# Designing a minibinder against FAM136A

The target is protein FAM136A from Digenea.

Target sequence: MDLDHSMERKINEMQETYMQKMQNELTKLDREFLRKMQAAYFRCGVKCCEDSESSVSDVQSCIERCEVPLTQAHNLMQSEMSSFQSRINQCSVECADRARDRMVQDPTEEQIQTAKRQVLDCAKNCVETQLTTGLPALVSRLTHQLKKLKSDQLKLAP

Starting binder: SEEEKERYLARLRELDELAERDPDLDPADVLDAFIEIILDFLPYLREEPTEEFWDGFPGFFRRRRRRRRRR

Here is the predicted structure of the unmutated complex.
């Protein structure tokens, strides 16, 4: 029927599925860890400012130390997400490479459309596979690592 | 973002229109252009989250580069 509309729908579904699943998991990690660590950072900074005996420089250094665990948590989130997205990208590049390798000389329009669909189906499978297997593993690793950073942050609180 | 998605979809439509108008265009070049557009679109999901992606999370601020704050 409408091959172009079917491809556009498939592209939209890939984007929506990825964003929905990722949003759900990241919202949970924010609620359980990041938001609480942000609040702890603010409380720590308030105590730095309440020390009337500290110099201006000492107060600034104190506040900077308060931020370290939160910065570490943000870096950890970024690193895991970049690695996760890189794996999907690598899988998708392989899809494209296979389609190029299979291209016959002087392909018909139907053969071109078939190759386009094959690339999209392959890329969609890359995304779905990583969302099914890779995302739970990513969440498990982040949960363990964020627990430690959150625990270490609480030990530093005055 | 929705705007970036719409731009990539528009590029795909323009490619299809060009391929229909120009019978001399090499079909292999059309496939290559299509693949490039798809891979450009997919990086929003796979290489690295953009700062726009992180904007929606209250507990996760965009890491300010060593240049400090937004202007």
């Amino acid at each position: 029927m409408d091959l172009d509309h079917s491809m556009e729908r498939k592209i939209n579904e890939m984007q929506e599925t990825y964003m929905q699943k990722m949003q759900n998991e990241l919202t949970k990690l924010d609620r359980e860890f990041l938001r609480k660590m942000q609040a702890a950072y603010f409380r720590c900074g308030v105590k730095c400012c309440e020390d009337s005996e500290s110099s201006v420089s000492d107060v600034q250094s104190c506040i900077e130390r308060c931020e370290v665990p939160l910065t570490q948590a943000h870096n950890l989130m970024q690193s895991e997400m970049s690695s996760f997205q890189s794996r999907i990208n690598q899988c998708s590049v392989e899809c494209a490479d296979r389609a190029r390798d299979r291209m016959v000389q002087d392909p018909t329009e139907e053969q071109i459309q078939t190759a386009k669909r094959q690339v999209l189906d392959c890329a969609k499978n890359c995304v779905e596979t990583q969302l099914t297997t890779g995302l739970p593993a990513l969440v498990s690793r982040l949960t363990h690592q964020l627990k430690k950073l959150k625990s270490d942050q609480l030990k530093l609180a005055p | 973002s929705e705007e970036e998605k719409e731009r990539y979809l528009a590029r795909l439509r323009e490619l299809d229109e060009l391929a229909e108008r120009d019978p001399d265009l090499d079909p292999a070049d059309v496939l290559d252009a299509f693949i490039e557009i798809i891979l450009d679109f997919l990086p929003y999901l796979r290489e690295e989250p953009t700062e726009e992606f992180w904007d929606g999370f209250p507990g996760f601020f965009r890491r300010r580069r060593r240049r400090r704050r937004r202007r």

All structures and binding changes here come from a computer model judging predicted interfaces, and none is measured.

## 1. Position 9

With phenylalanine in place of Leu9, predicted affinity increases sharply. The leucine, in the binder's first helix, rests against the target's Glu8, while the ring reaches Ile11 as well. Covering that hydrophobic side chain is a plausible source of the gain, though contacts also shift elsewhere. The swap carries forward.

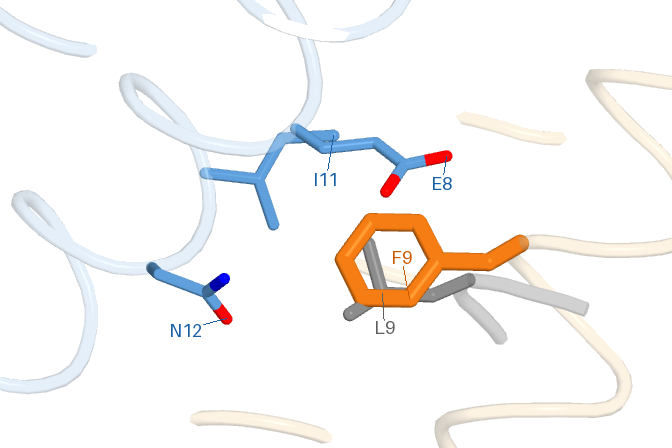
Phenylalanine (orange) in place of Leu9 (gray), with the target's Glu8, Ile11 and Asn12 (blue). Throughout, dashed lines are the polar contacts of just the one model drawn; a bond that most other predictions lack is treated as absent in the text.

## 2. Positions 49 and 57

Valine in place of Pro49 and alanine in place of Phe57 give a design that scores above the best so far. The binder settles into a new pose. Pro49, in its second helix, lay against the target's Gln78 and Met81, whereas valine meets a hydrophobic patch of Tyr18, Met19 and Met22. The loop alanine gives up Phe57's contacts with the target's Gln23, Leu26 and Asp30. Valine may suit both the helix and the patch, but the swaps share the credit, and both stay.

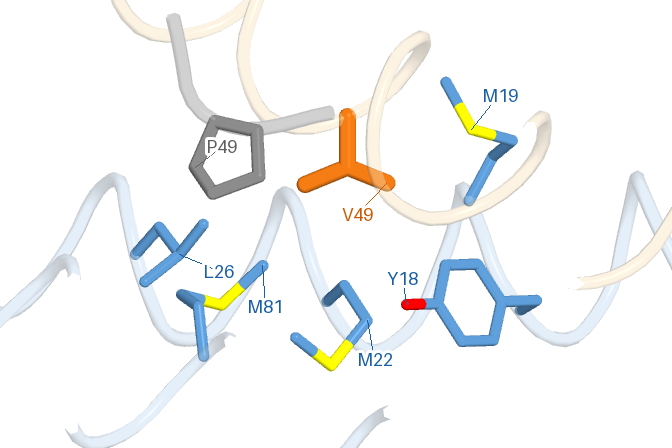
Valine in place of Pro49 near the target's Tyr18, Met19 and Met22, with the old binder overlaid on the new pose.

## 3. Positions 9, 38, 39 and 52

This design has tyrosine in place of Phe9, valine in place of Ile38, isoleucine in place of Leu39 and lysine in place of Glu52. Predicted affinity decreases steeply. Tyr9 loses touch with the target's Asn12 and Ile39 with its Ser92, while Val38 leans on its Leu120. Lys52 trades a hydrogen bond to the target's Gln23 for contact with Met19. Several small losses may add up, and all four swaps are dropped.

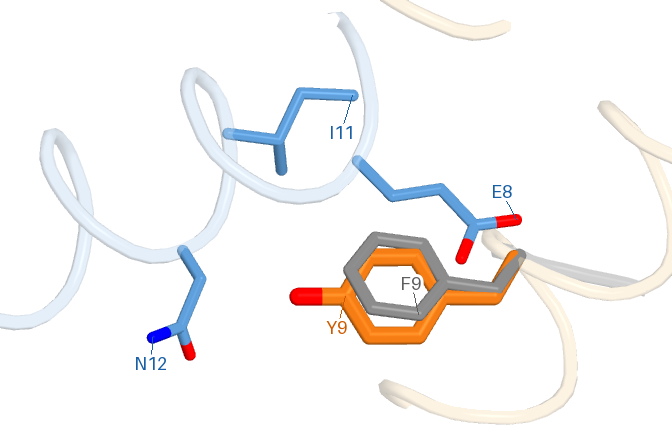
Tyrosine in place of Phe9, beside the target's Glu8, Ile11 and Asn12.

## 4. Positions 32, 34, 48 and 50

Next come lysine in place of Asp32, leucine in place of Phe34, tryptophan in place of Glu48 and tyrosine in place of Thr50. The result scores far below the best design so far and is discarded. The model cannot place this binder reliably, so its contacts are unknown. Asp32 had formed a salt bridge with the target's Arg100, which lysine would be expected to repel, and Phe34 had covered the target's Met7, Lys116 and Val119. Both swaps are suspects, as are the two bulky new rings.

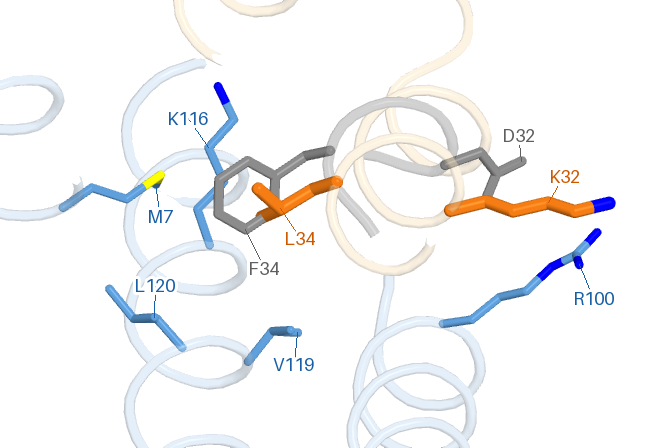
Leucine in place of Phe34 and lysine in place of Asp32, with the target's Met7, Arg100, Lys116 and Val119.

## 5. Positions 5, 45, 46 and 50

Predicted affinity increases with arginine in place of Lys5, methionine in place of Leu45, phenylalanine in place of Arg46 and methionine in place of Thr50. Arg5 keeps the hydrogen bonds to the target's Asn12 and Gln15. Met45 holds the target's Gln15 and Tyr18 and extends to Met14. Phe46 gives up hydrogen bonds to the target's Gln78 and Ser82 but still lies over Met81, Ser82 and Gln85. Met50 settles against that same Met81, which threonine only grazed.

Fuller hydrophobic packing around the target's methionines probably helps, though no swap is tested alone. All four carry forward.

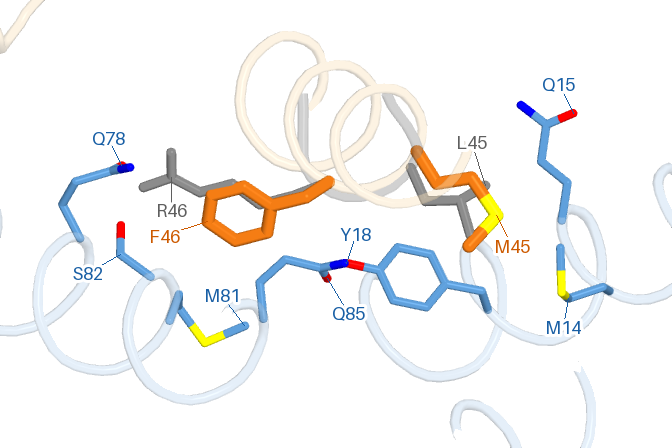
Phenylalanine in place of Arg46 and methionine in place of Leu45, among the target's Met14, Tyr18, Met81 and Gln85.

## 6. Positions 12, 34, 46 and 50

A design with asparagine in place of Leu12, isoleucine in place of Phe34, leucine in place of Phe46 and glutamine in place of Met50 scores far below the best so far. Asn12 and Gln50 add hydrogen bonds to the target's Lys116 and Gln85, respectively. However, Ile34 no longer reaches the target's Met7, and Leu46 moves off its Met81 toward Tyr18 and Ile88. The new polar contacts seem not to repay the loss of aromatic packing, and the swaps are dropped.

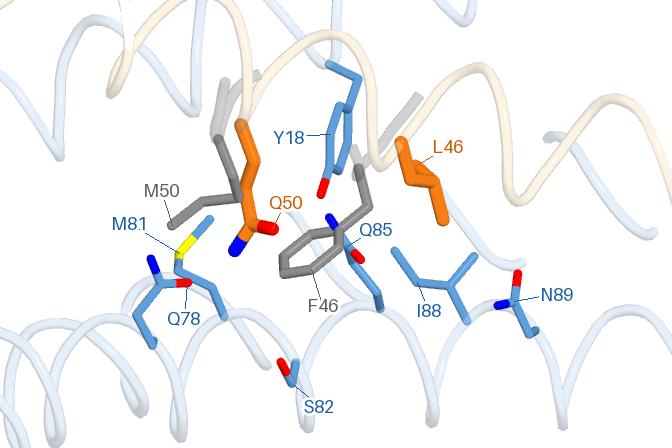
Leucine in place of Phe46 and glutamine in place of Met50, with the target's Tyr18, Met81, Gln85 and Ile88.

## 7. Position 58

Leucine in place of Pro58 leaves predicted affinity essentially unchanged. Both residues only skim the target's Asp30 and Gln38 from the binder's loop, so the leucine probably buries little. Proline stays.

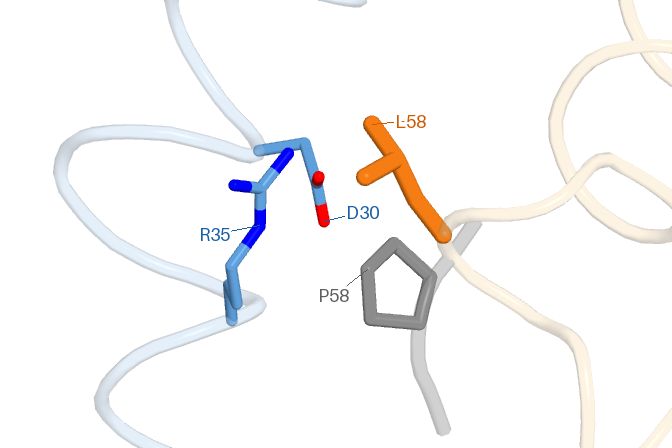
Leucine in place of Pro58, near the target's Asp30 and Arg35.

## 8. Positions 13, 41, 45 and 66

With methionine in place of Arg13, leucine in place of Phe41, phenylalanine in place of Met45 and tryptophan in place of Arg66, predicted affinity decreases. Met13 cannot form arginine's salt bridge with the target's Glu8. Leu41 keeps the target's Ile11 but loses Met14 and Gln15. Phe45 meets the same partners as methionine, and position 66 stays clear of the target. The losses at 13 and 41 are the likeliest causes, and nothing is kept.

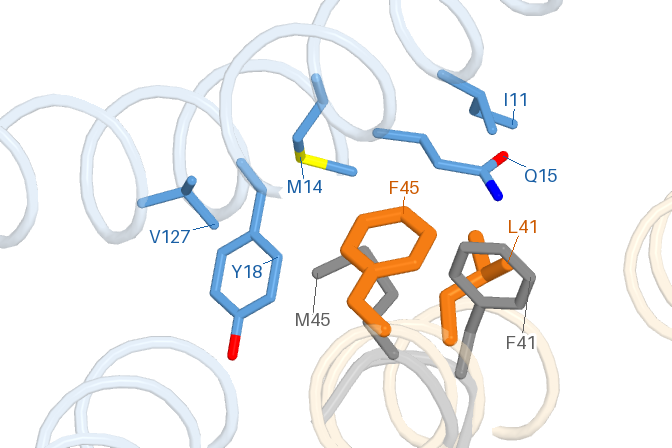
Phenylalanine in place of Met45 and leucine in place of Phe41, with the target's Ile11, Met14, Gln15 and Tyr18.

## 9. Positions 16 and 39

Glutamate in place of Asp16, together with phenylalanine in place of Leu39, scores about level with the best design so far. Either acid at 16 pairs with the target's Lys116 while sitting near the like charge of its Asp4. Phe39 adds the target's Ala96 to Ser92 and Val93, with no evident payoff. Neither swap is adopted.

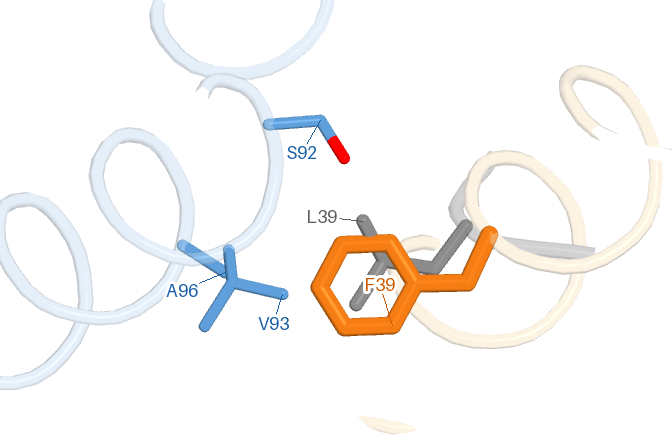
Phenylalanine in place of Leu39, against the target's Ser92, Val93 and Ala96.

## 10. Positions 34 and 45

Predicted affinity decreases sharply with tryptophan in place of Phe34 and valine in place of Met45. Trp34 retains the target's Met7 and Lys116 and adds Val119 and Leu120, but nearby Leu31, Ile35 and Ile38 of the binder each lose a partner. The short Val45 keeps only the target's Gln15, letting go of Met14 and Tyr18. Crowding at 34, a gap at 45 or both could be responsible. The pair is discarded.

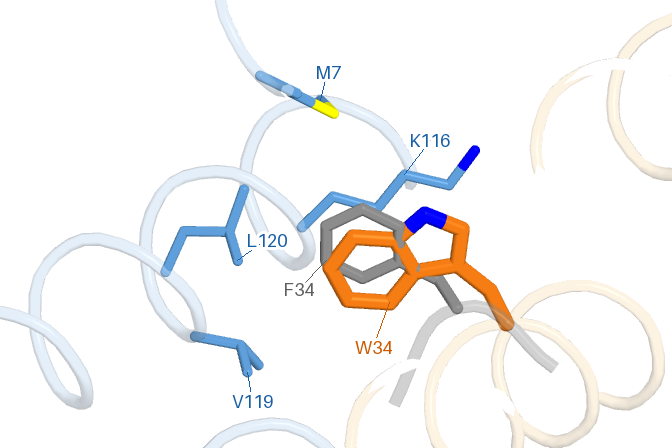
Tryptophan in place of Phe34, with the target's Met7, Lys116, Val119 and Leu120.

## 11. Positions 43, 48, 62 and 66

Here the binder takes asparagine in place of Pro43, aspartate in place of Glu48, glycine in place of Arg62 and alanine in place of Arg66. Predicted affinity holds steady. Asn43 hydrogen-bonds to the target's Asn89, where proline simply rested, and the shorter Asp48 draws back from the target's Met19. Neither loop arginine had a lasting partner to lose. The best design so far stands.

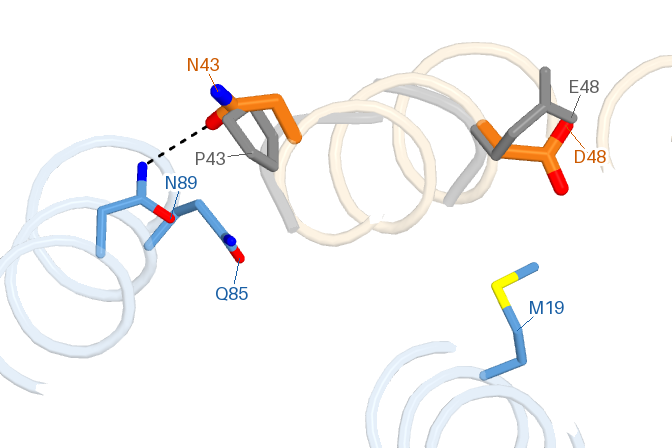
Asparagine in place of Pro43 and aspartate in place of Glu48, near the target's Met19, Gln85 and Asn89.

## 12. Positions 16, 21, 55 and 60

Glutamate in place of Asp16, threonine in place of Arg21, glutamate in place of Asp55 and proline in place of Phe60 make no clear difference to predicted affinity. Glu16 preserves the salt bridge to the target's Lys116, and positions 21 and 55 do not engage the target. Position 60 exchanges a glancing contact with the target's His74 for one with Gln38. With so little altered at the interface, a tie makes sense, and none is kept.

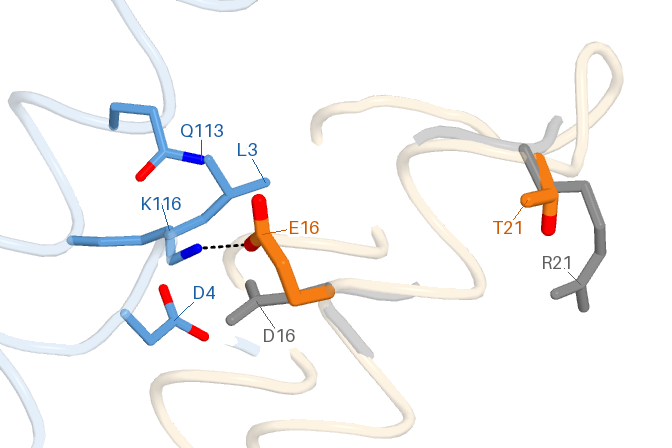
Glutamate in place of Asp16 and threonine in place of Arg21, with the target's Asp4 and Lys116.

## 13. Positions 58 and 65

Combining leucine in place of Pro58 with leucine in place of Arg65 gives a design that scores on a par with the best so far. Leu58 now nestles against the target's Leu34 and Gln38, while position 65 remains unengaged. The binder's Val49 meanwhile loses the target's Tyr18, which may offset any gain in the loop. Both swaps are left behind.

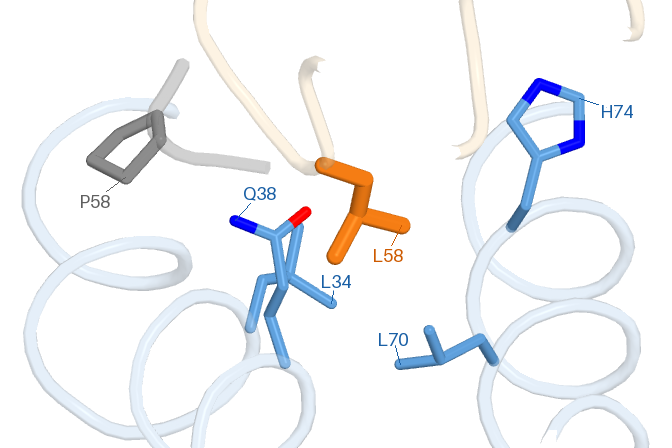
Leucine in place of Pro58 near the target's Leu34 and Gln38, with the old binder overlaid on the new pose.

## 14. Positions 16, 30, 55 and 58

Predicted affinity hardly moves with glutamate in place of Asp16, alanine in place of Val30, glutamate in place of Asp55 and leucine in place of Pro58. Glu16 turns toward the target's Asp2 and Leu3, leaving both the attraction of Lys116 and the repulsion of Asp4, effects that may cancel. Position 30 stays marginal and 55 stays free. Leu58 now finds the target's His74, suggesting that the loop has no fixed seat. Nothing carries forward.

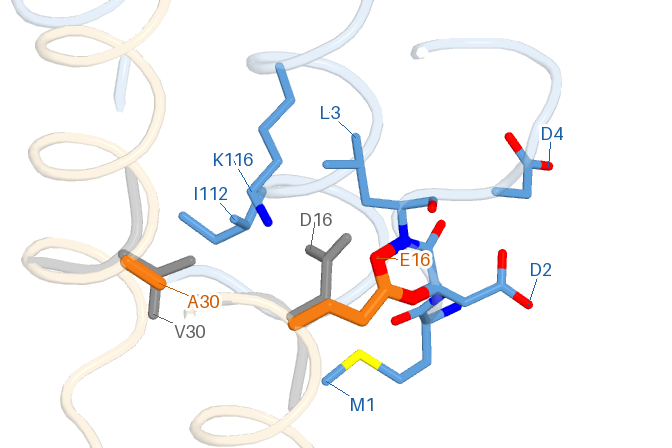
Glutamate in place of Asp16 and alanine in place of Val30, with the target's Asp2, Leu3, Asp4 and Lys116.

## 15. Positions 41, 50, 52 and 60

With leucine in place of Phe41, glutamine in place of Met50, methionine in place of Glu52 and tyrosine in place of Phe60, the design scores below the best so far. As in design 8, Leu41 misses the target's Met14 and Gln15. Gln50 and the binder's Phe46 both leave the target's Met81. Met52 trades the hydrogen bond to the target's Gln23 for contact with Met19, and Tyr60 finds no stable partner. Thinner packing is a likely cause, and the swaps are dropped.

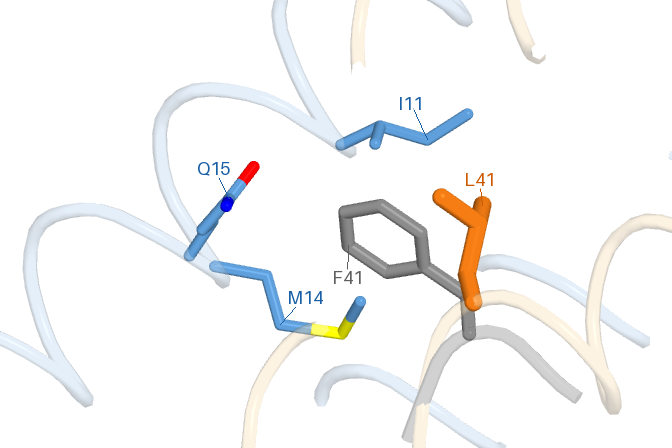
Leucine in place of Phe41, beside the target's Ile11, Met14 and Gln15.

## 16. Position 65

On its own, leucine in place of Arg65 scores about the same as the best design so far. It touches the target's His74, where arginine had no lasting contact, but the binder's Trp54 loses its hydrogen bond to the target's Gln78. The loop again offers no net gain, and arginine stays.

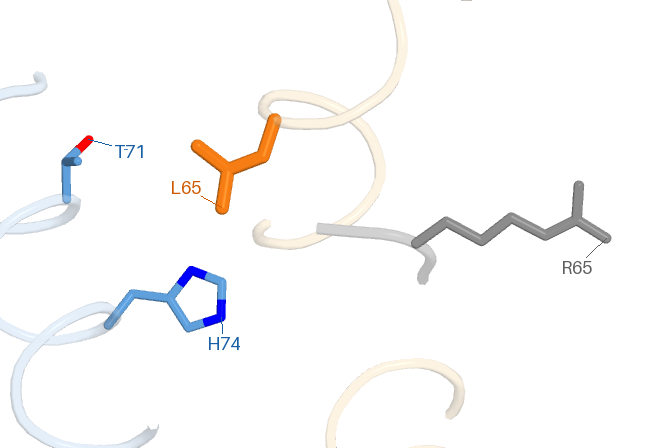
Leucine in place of Arg65 near the target's Thr71 and His74, with the old binder overlaid on the new pose.

## What this target wants

Design 5 is the overall best and scores far above the starting binder, with a confidently predicted interface. It carries Arg5, Phe9, Met45, Phe46, Val49, Met50 and Ala57.

Final binder: SEEERERYFARLRELDELAERDPDLDPADVLDAFIEIILDFLPYMFEEVMEEFWDGAPGFFRRRRRRRRRR

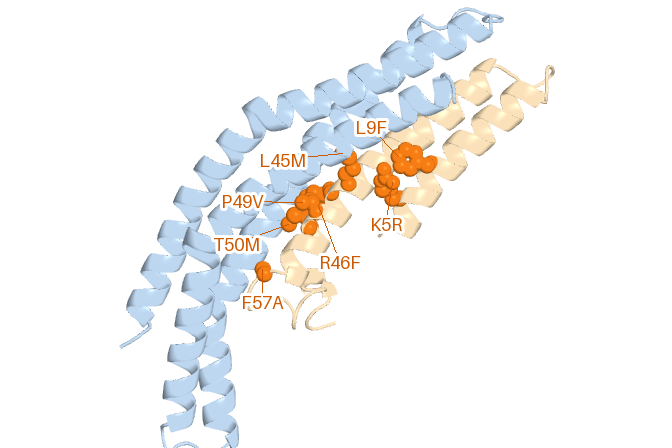
The final complex, with the target pale blue, the binder pale orange and side chains that differ from the start as orange spheres.

The predictions favor a hydrophobic binder face laid along the target's methionine-rich helices. The clearest evidence is for phenylalanine at binder position 9, over the target's Glu8, Ile11 and Asn12, since that swap helps on its own.

The other preferences are inferred from grouped swaps. The binder does best with phenylalanine at 34 against the target's Met7 and Lys116, and at 41 against Ile11, Met14 and Gln15. Position 45 appears to need enough length to span the target's Met14 and Tyr18, as methionine does. Valine at 49 suits the target's Tyr18, Met19 and Met22, while phenylalanine at 46 and methionine at 50 cover its Met81.

Around that core, the favored design keeps salt bridges from its Arg13 to the target's Glu8 and from its Asp32 to the target's Arg100. Its Arg5 hydrogen-bonds to the target's Asn12 and Gln15, and its Glu52 to the target's Gln23.

The predictions argue against shrinking the binder's Phe34, Phe41, Met45 or Phe46, making position 50 polar, or breaking those two salt bridges. They also give no support to tryptophan at 34, and the swaps tried in the loop from position 58 onward bring no predicted gain.